Scientist: What does the binder cover on this target, an NAD(P)H-binding protein from Rhodobacterales?

Colleague: Mostly a greasy patch where helices meet the edge of a sheet, with leucines, isoleucines and phenylalanines exposed. Around it sit aromatic rings, a few loops and some charged residues, both acidic and basic. Everything we say about structure or binding here is computed from modelled complexes of the two proteins; none of it is measured.

Scientist: Here are the sequences we start from. The target may be one domain of a longer protein.
Target: MSEAPTVLLLGADGFIGRHIAFFLRAEGWAVLASARRVRALDQMGFQTVAADLARPETHDPAFWAPHLKGCQYVVNAAGLLTGSEQAFQGVHLLAPEAVYQAMPAGCRALLISAVGLEADTPFARYRRQGEALAERYQVTILRPGLVLADSAYGGSALARGLAALPLVTPVVG
Starting binder: MIVKGKKKELDDGFVLITFTDEDGNVLAELYAPGEFDERVESILKVVFALFQNTKETITFEIS

Predicted starting complex, target first:
């Protein structure tokens, strides 16, 4: 059998990120789980990269290059719902760009984005900018339809999707 | 669970796939620089199952 692919997963401590990590490992992927806090991921047996995407050391491709050696995929599930302008810039733009720049030849990436990007909020603005950045680097973008859970609003996939962000309180509703 | 995807090739070489449930509700959009990658499909299944709060197998029908 061919060797299992290796994936760098950003935002692995979030709700969406944790589920992606477990699923990919169950499918036989070698998951390198990146998160600000990695203790729980270590305890679950993941190989990890401790990285706070708001911090400038993660905005340098040289930080990521050794971790991306041999990776076939990147999944970016990181995001902030609320925070300072600096934190939004780091998490949504500067750190992702550093990762995309450090990806070896043939490595592919997927950005987990969000709906509601036309809203006039820092979350929506930086998500739009993060999507534009991803497009420039030929990254695939997934926009989950959080509105699709509105038939069961309040207890639905909308709440679960938002809980995958570092800050859990939605601005809508 | 069957998730239908309608593929539209865009002028910039990217592909837009709009995913709907059996009732026609939009579940997600995928914006990709090329053909639908099987490995991306596996990740999409996880995300869809999570957002739909379901343990059902997700099957994509892309046209």
């Amino acid at each position: 059998m061919s060797e299992a692919p290796t994936v760098l997963l950003l935002g692995a401590d979030g709700f969406i990120g944790r589920h992606i990590a477990f699923f990919l490992r169950a499918e036989g992927w070698a998951v390198l789980a990146s998160a600000r806090r990695v203790r729980a991921l270590d305890q679950m047996g993941f190989q990890t990269v401790a990285a706070d995407l708001a911090r400038p050391e993660t905005h340098d491709p040289a930080f990521w290059a050794p971790h991306l050696k041999g990776c076939q995929y990147v999944v970016n599930a990181a995001g902030l719902l609320t925070g300072s302008e600096q934190a939004f810039q780091g998490v949504h733009l500067l750190a992702p760009e550093a990762v995309y720049q450090a990806m070896p030849a043939g490595c592919r990436a997927l950005l987990i984005s969000a709906v509601g990007l036309e809203a006039d909020t820092p979350f929506a603005r930086y998500r739009r900018q993060g999507e534009a950045l991803a497009e420039r680097y030929q990254v695939t973008i997934l926009r989950p339809g959080l509105v699709l859970a509105d038939s069961a609003y309040g207890g639905s996939a909308l709440a679960r999707g938002l809980a995958a962000l570092p800050l859990v309180t939605p601005v809508v509703g | 669970m069957i998730v239908k995807g309608k593929k539209k090739e865009l002028d910039d070489g990217f592909v837009l796939i709009t995913f709907t449930d059996e009732d026609g509700n939009v579940l997600a959009e995928l914006y990709a620089p090329g053909e639908f990658d099987e490995r991306v499909e596996s990740i999409l299944k996880v995300v869809f199952a999570l957002f739909q709060n379901t343990k059902e197998t997700i099957t994509f029908e892309i046209s």
The binder lays its strand 3 along the target's R143 and I141, and its helix 1 across the greasy patch. I'll begin on that helix with the mutation R39M. R39 rests against the target's Y73. Is the change favourable or unfavourable for binding?

Colleague: Favourable, by prediction, so M39 enters the reference. The methionine touches W29 as well as Y73, and the binder shifts in its pose, with I43 now reaching I20. A likely reason is that a flexible, uncharged side chain suits these aromatic neighbours better than a charged one.

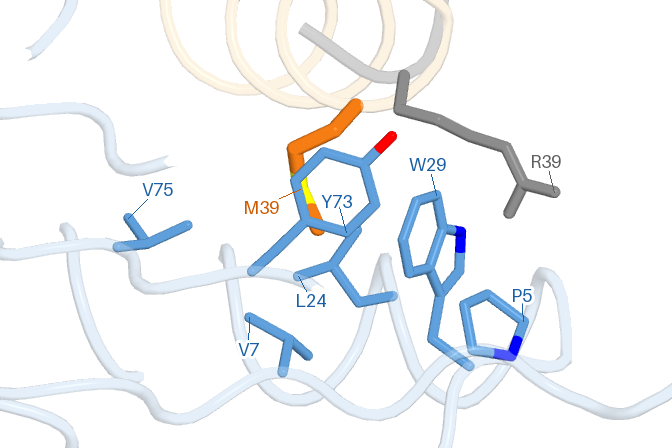
Close-up of R39M, with the old side chain in gray, the new one in orange and target residues including W29 and Y73 in blue. Dashes in these pictures mark polar contacts in a single prediction; a bond that most other predictions lack is treated as absent in the text.

Scientist: Further along helix 1, V47 packs against the target's L142 and P144. Take V47A: which binds more strongly, the mutant or the reference?

Colleague: The reference is predicted to bind more strongly, so V47 stays. A47 makes only slight contact, with L148, and neighbouring V46 and L50 lose touch with I20 and I16. Alanine is probably too small to fill the space valine occupied.

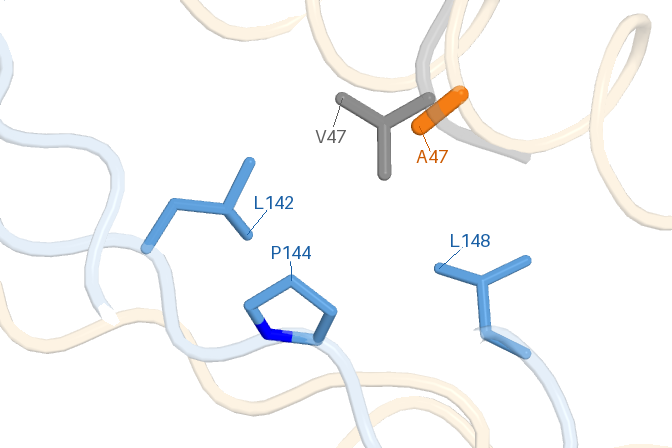
Close-up of V47A near target residues L142, P144 and L148.

Scientist: On strand 3, E29 pairs with R143 through its backbone, and its side chain forms a salt bridge to the same arginine. Does the mutation E29R push affinity up or down?

Colleague: Neither way, according to the model, and the reference is unchanged. The salt bridge disappears, but R29 keeps the backbone hydrogen bond to R143. That surviving bond may be why reversing the charge costs so little.

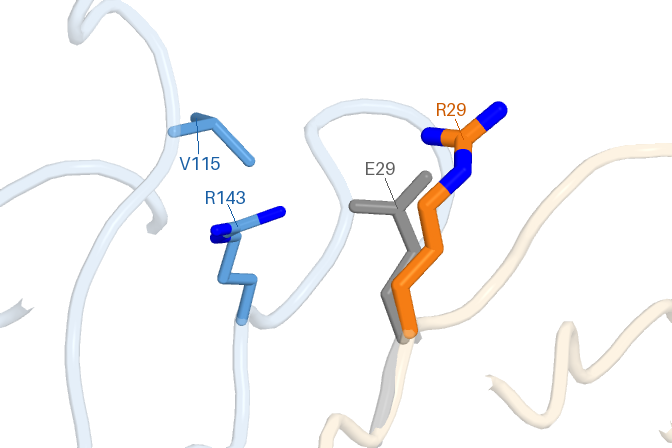
Close-up of E29R beside target residues V115 and R143.

Scientist: F51, near the end of helix 1, touches I16, P144, L148 and L162 on the target. If F51L were the only difference from the reference, would binding remain the same?

Colleague: Yes, about the same, as predicted, and F51 is kept. L51 holds on to L148 alone. The lost contacts would suggest a penalty, but none appears; perhaps it is enough that the side chain stays nonpolar.

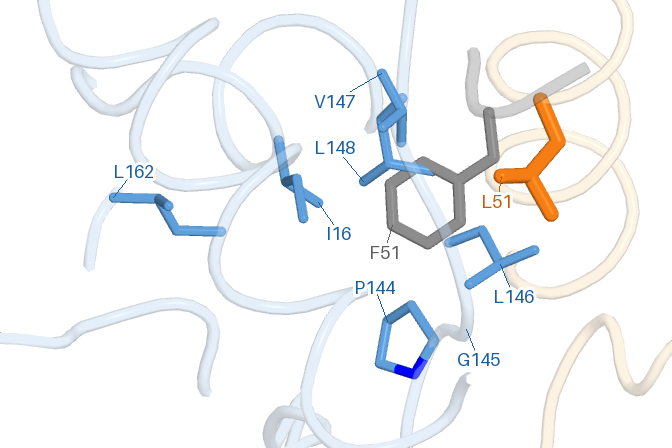
Close-up of F51L near target residues including I16, P144, L148 and L162.

Scientist: Its neighbour Q52 only grazes L148. Does Q52W make this a better or a worse binder?

Colleague: Neither; the mutant is predicted to be comparable, and Q52 remains. W52 does pack against L148, and F48 joins it there, but D37 of the binder loses a hydrogen bond to the target's Y73. The gain and the loss may offset each other.

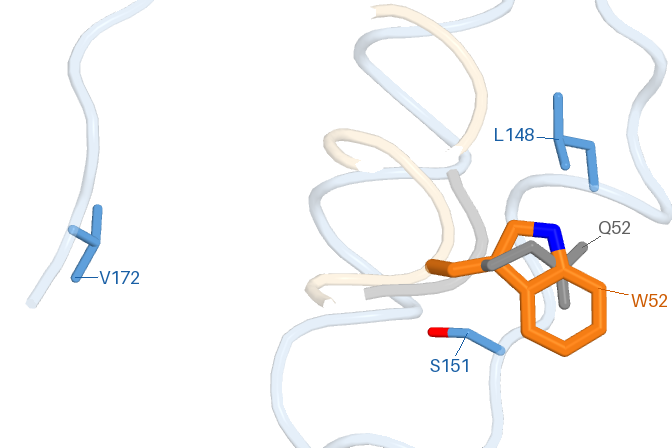
Close-up of Q52W near target residues L148, S151 and V172.

Scientist: Back on strand 3, the small A32 sits against T140. Will the target be bound less tightly after A32R?

Colleague: Yes, less tightly, the model expects, so A32 stays. R32 still touches T140 but comes close to the target's R108, and two like charges probably repel. Nearby, F14 loses Q138 and P33 loses T140.

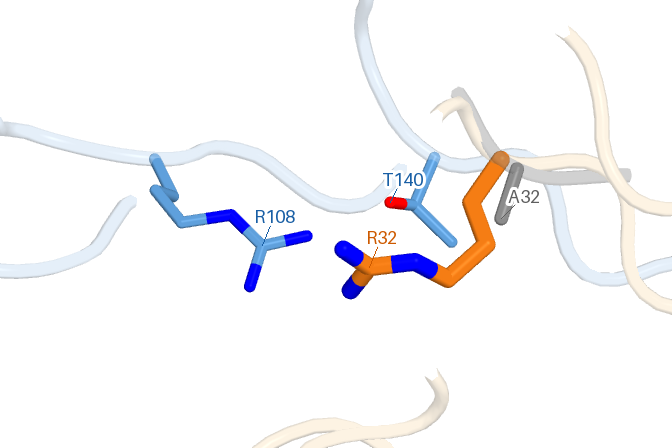
Close-up of A32R near target residues R108 and T140.

Scientist: L44, on helix 1, packs on L142. Is L44I favourable or unfavourable?

Colleague: Neither; it looks neutral in the predictions, and L44 is retained. I44 keeps the contact with L142, although V46 lets go of H19 and I20. Isoleucine is as greasy as leucine and much the same size, which fits a flat result.

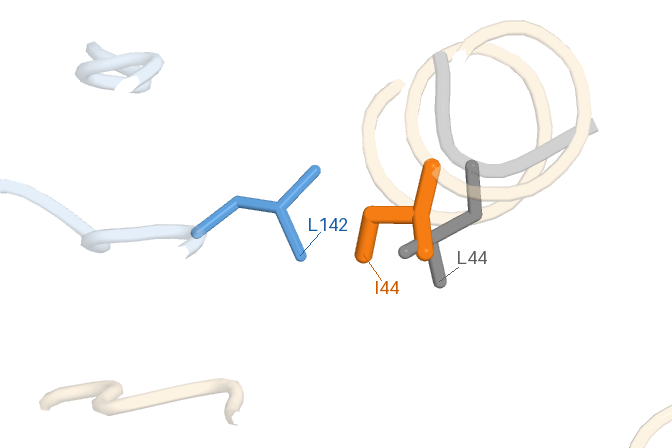
Close-up of L44I against target residue L142.

Scientist: One position back, I43 lies in the greasy patch, touching I20, L24, V75 and L110. With I43Y, which is the stronger binder, mutant or reference?

Colleague: The reference, by prediction, so I43 stays. Y43 gains W29 but gives up I20, and D37 loses its hydrogen bond to Y73. The ring is bulkier and carries a polar hydroxyl, which probably suits this nonpolar patch less well.

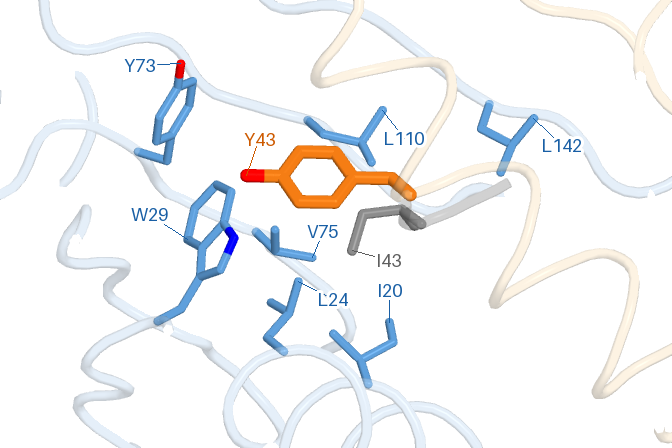
Close-up of I43Y among target residues including I20, L24, W29, V75 and L110.

Scientist: V46 packs on H19, I20 and F23, all on one target helix. Would V46L move affinity up or down?

Colleague: Neither direction, it seems from the model; V46 is kept. L46 touches the same three residues. Around it, V40 gains T140, while I43 loses V75 and L50 loses I16. One nonpolar side chain has replaced another, with mixed effects nearby.

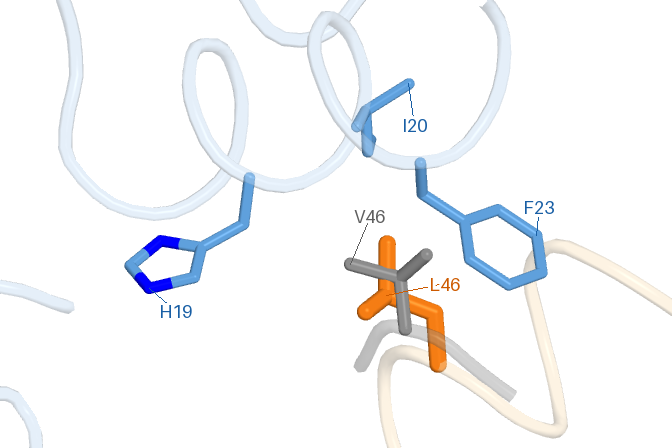
Close-up of V46L near target residues H19, I20 and F23.

Scientist: Return to L44 and its contact with L142, this time with L44Y. If that were the only difference, would binding remain the same?

Colleague: No, it is predicted to weaken, and L44 stays. Y44 still packs on L142, so the listed contacts don't explain the drop. Tyrosine's extra bulk and its hydroxyl may be poorly accommodated, but that is a guess.

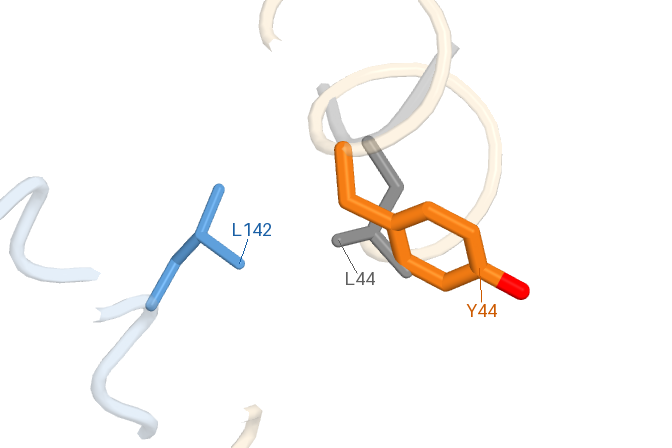
Close-up of L44Y against target residue L142.

Scientist: L50, a turn further along the helix, packs on F15, I16 and H19. Is the L50M mutant a better or a worse binder?

Colleague: Neither; it is computed to be comparable, so L50 remains. M50 meets the same three residues. Both side chains are nonpolar and similar in size, which probably makes them interchangeable here.

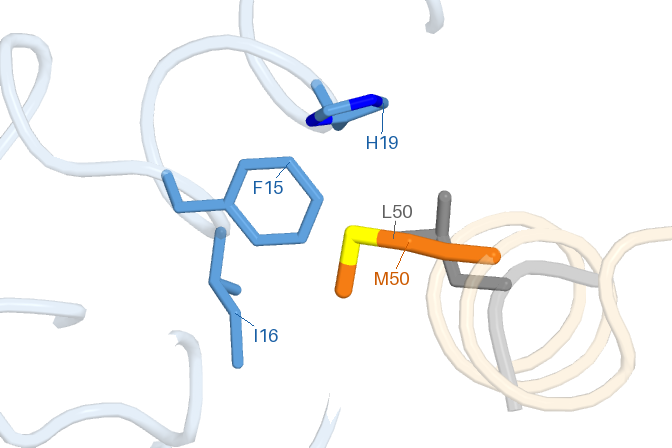
Close-up of L50M near target residues F15, I16 and H19.

Scientist: E29 again, with its backbone bond and salt bridge to R143. Will the target be bound less tightly after E29Y?

Colleague: No, about equally tightly, by prediction, and E29 stays. Y29 has no salt bridge, but it keeps the backbone hydrogen bond and lies against R143. F51 picks up G145 and L146, while V47 loses L142. As with E29R, the backbone bond may be what counts.

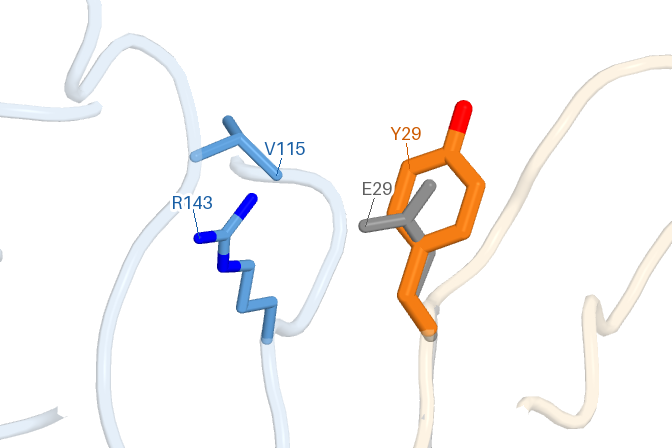
Close-up of E29Y beside target residues V115 and R143.

Scientist: And E29Q, which removes the charge but keeps nearly the same shape? Favourable or unfavourable?

Colleague: Neither; the model calls it neutral, so the reference stands. Q29 keeps the backbone bond and swaps the salt bridge for an uncharged hydrogen bond to R143. The side chain's charge appears to matter little.

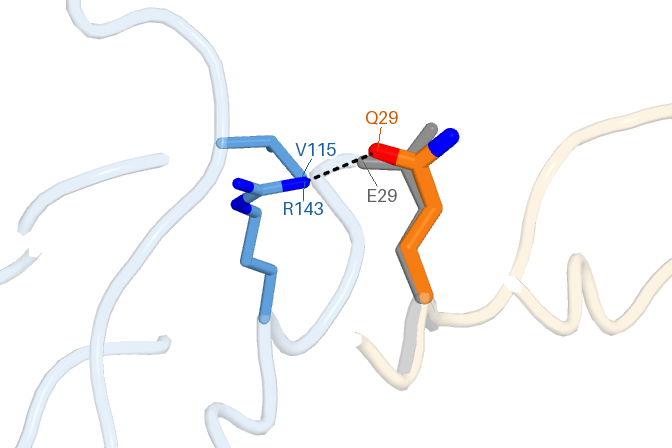
Close-up of E29Q beside target residues V115 and R143.

Scientist: V40, next to M39 on helix 1, barely reaches T140. Rank V40A against the reference.

Colleague: The mutant is predicted to be stronger, and A40 joins M39 in the reference. A40 itself only brushes L110. I43 gains I112 but loses L24, and V47 loses L142. Those mixed changes don't clearly explain the gain; a smaller side chain may simply let the helix sit better.

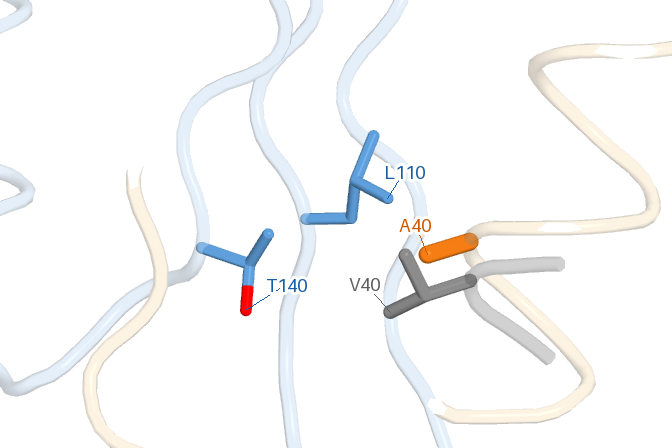
Close-up of V40A near target residues L110 and T140.

Scientist: Now that A40 is in place, V46L can be asked again. V46 still packs on H19, I20 and F23. Does affinity go up or down?

Colleague: Down, by prediction, so V46 stays. L46 keeps all three contacts, yet M39 loses V7 and V75, and I43 loses I112. The larger leucine may disturb its neighbours' packing. The same mutation looked neutral before V40A, so its effect depends on context.

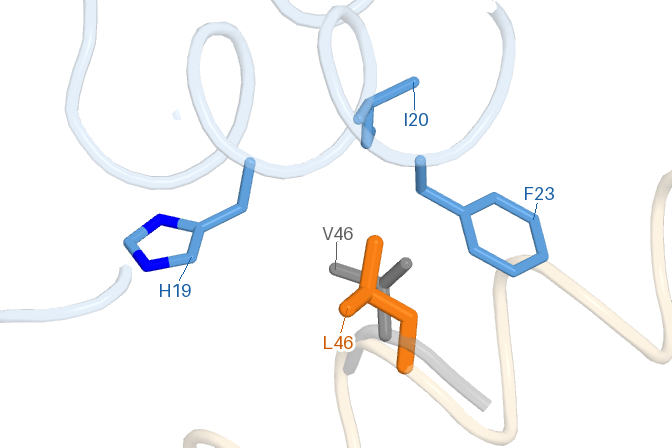
Close-up of V46L, with A40 in the binder, near target residues H19, I20 and F23.

Scientist: F60 lies on strand 4 and has no steady contact with the target. If F60I were the only difference, would binding remain the same?

Colleague: No, it is predicted to increase, and I60 enters the reference. I60 doesn't steadily touch the target either, so the contacts give no reason. Any effect is presumably indirect, through the binder itself.

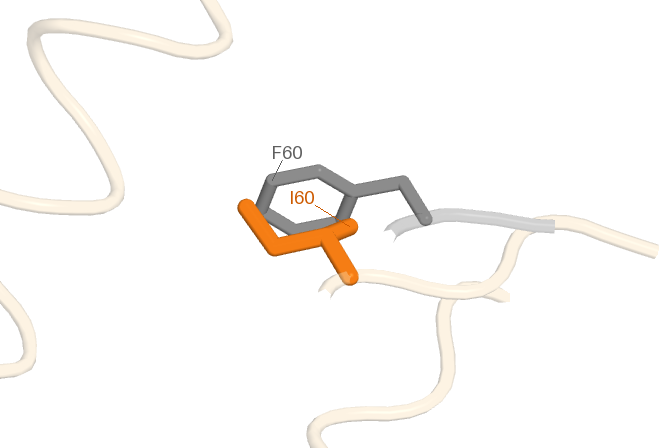
Close-up of F60I, with no target residue close enough to be drawn.

Scientist: M39 now touches V7, L24, W29, Y73 and V75. Does M39N give a better or a worse binder?

Colleague: A far worse one, the model predicts, so M39 stays. N39 keeps W29 and Y73 but loses V7, L24 and V75. D37 also loses its contacts with Y73, including a hydrogen bond. A short, polar side chain is probably a poor replacement in such nonpolar surroundings.

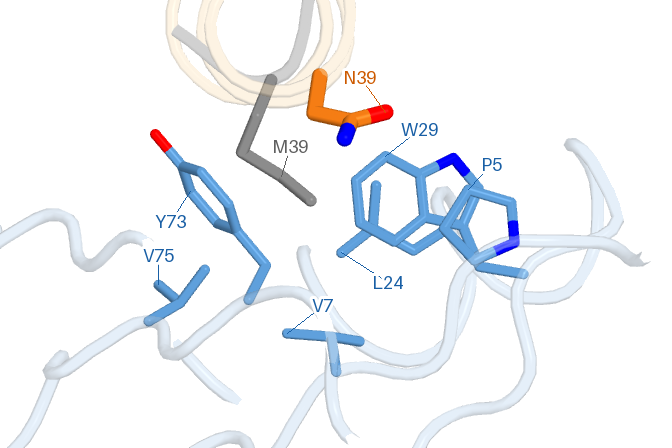
Close-up of M39N among target residues including V7, L24, W29, Y73 and V75.

Scientist: P33, in the loop after strand 3, packs on Q138 and T140. Will the target be bound less tightly after P33D?

Colleague: Yes, less tightly, by prediction, and P33 is kept. D33 forms a hydrogen bond to Q138 but loses T140, while F14 loses Q138 and L30 loses L142. The new bond apparently doesn't repay the lost packing.

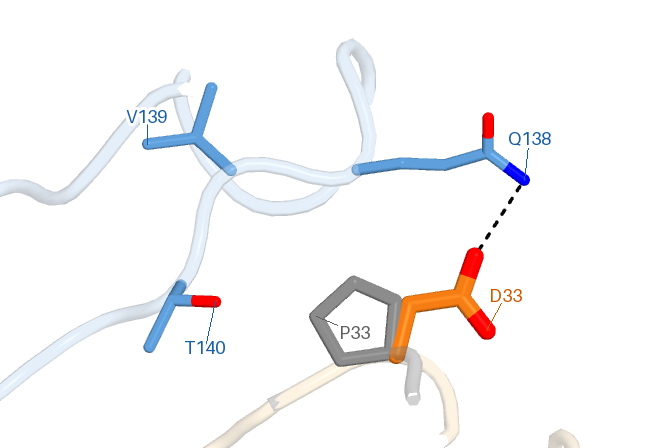
Close-up of P33D near target residues Q138, V139 and T140.

Scientist: Where does that leave the design?

Colleague: With three mutations, R39M, V40A and F60I, and a predicted affinity far better than the starting binder's.
Final binder: MIVKGKKKELDDGFVLITFTDEDGNVLAELYAPGEFDEMAESILKVVFALFQNTKETITIEIS

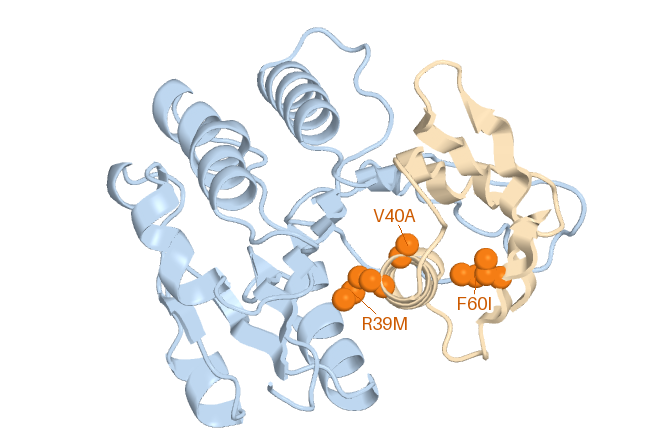
The whole final complex, with the target in pale blue, the binder in pale orange and the side chains that differ from the start as orange spheres.

Scientist: So what does this target want from a binder?

Colleague: The predictions favor a nonpolar helix 1 over the greasy patch. Position 39 wants a long, flexible, nonpolar side chain among V7, L24, W29, Y73 and V75; asparagine is the costliest choice tried, and arginine also ranks below methionine. Position 43 favors isoleucine over tyrosine. At 44, leucine or isoleucine serves against L142, but tyrosine doesn't. Position 47 needs more than alanine.

Scientist: And where is there freedom?

Colleague: Position 50 accepts leucine or methionine, and 51 accepts phenylalanine or leucine. At 46, valine is the safer choice, since leucine is neutral in one background and harmful in another. A small residue at 40 helps, for reasons the contacts leave open, as does isoleucine at 60, away from the target.

Scientist: What about the strand and its loop?

Colleague: At 29, the backbone bond to R143 persists in every variant, and glutamate, glutamine, arginine and tyrosine all come out alike. Keep 32 small and uncharged, because arginine there faces R108. Keep proline at 33, where aspartate is predicted to cost affinity. Above all, avoid putting polar or charged groups where the target offers a nonpolar surface, and don't count on one new contact to make up for packing lost around it.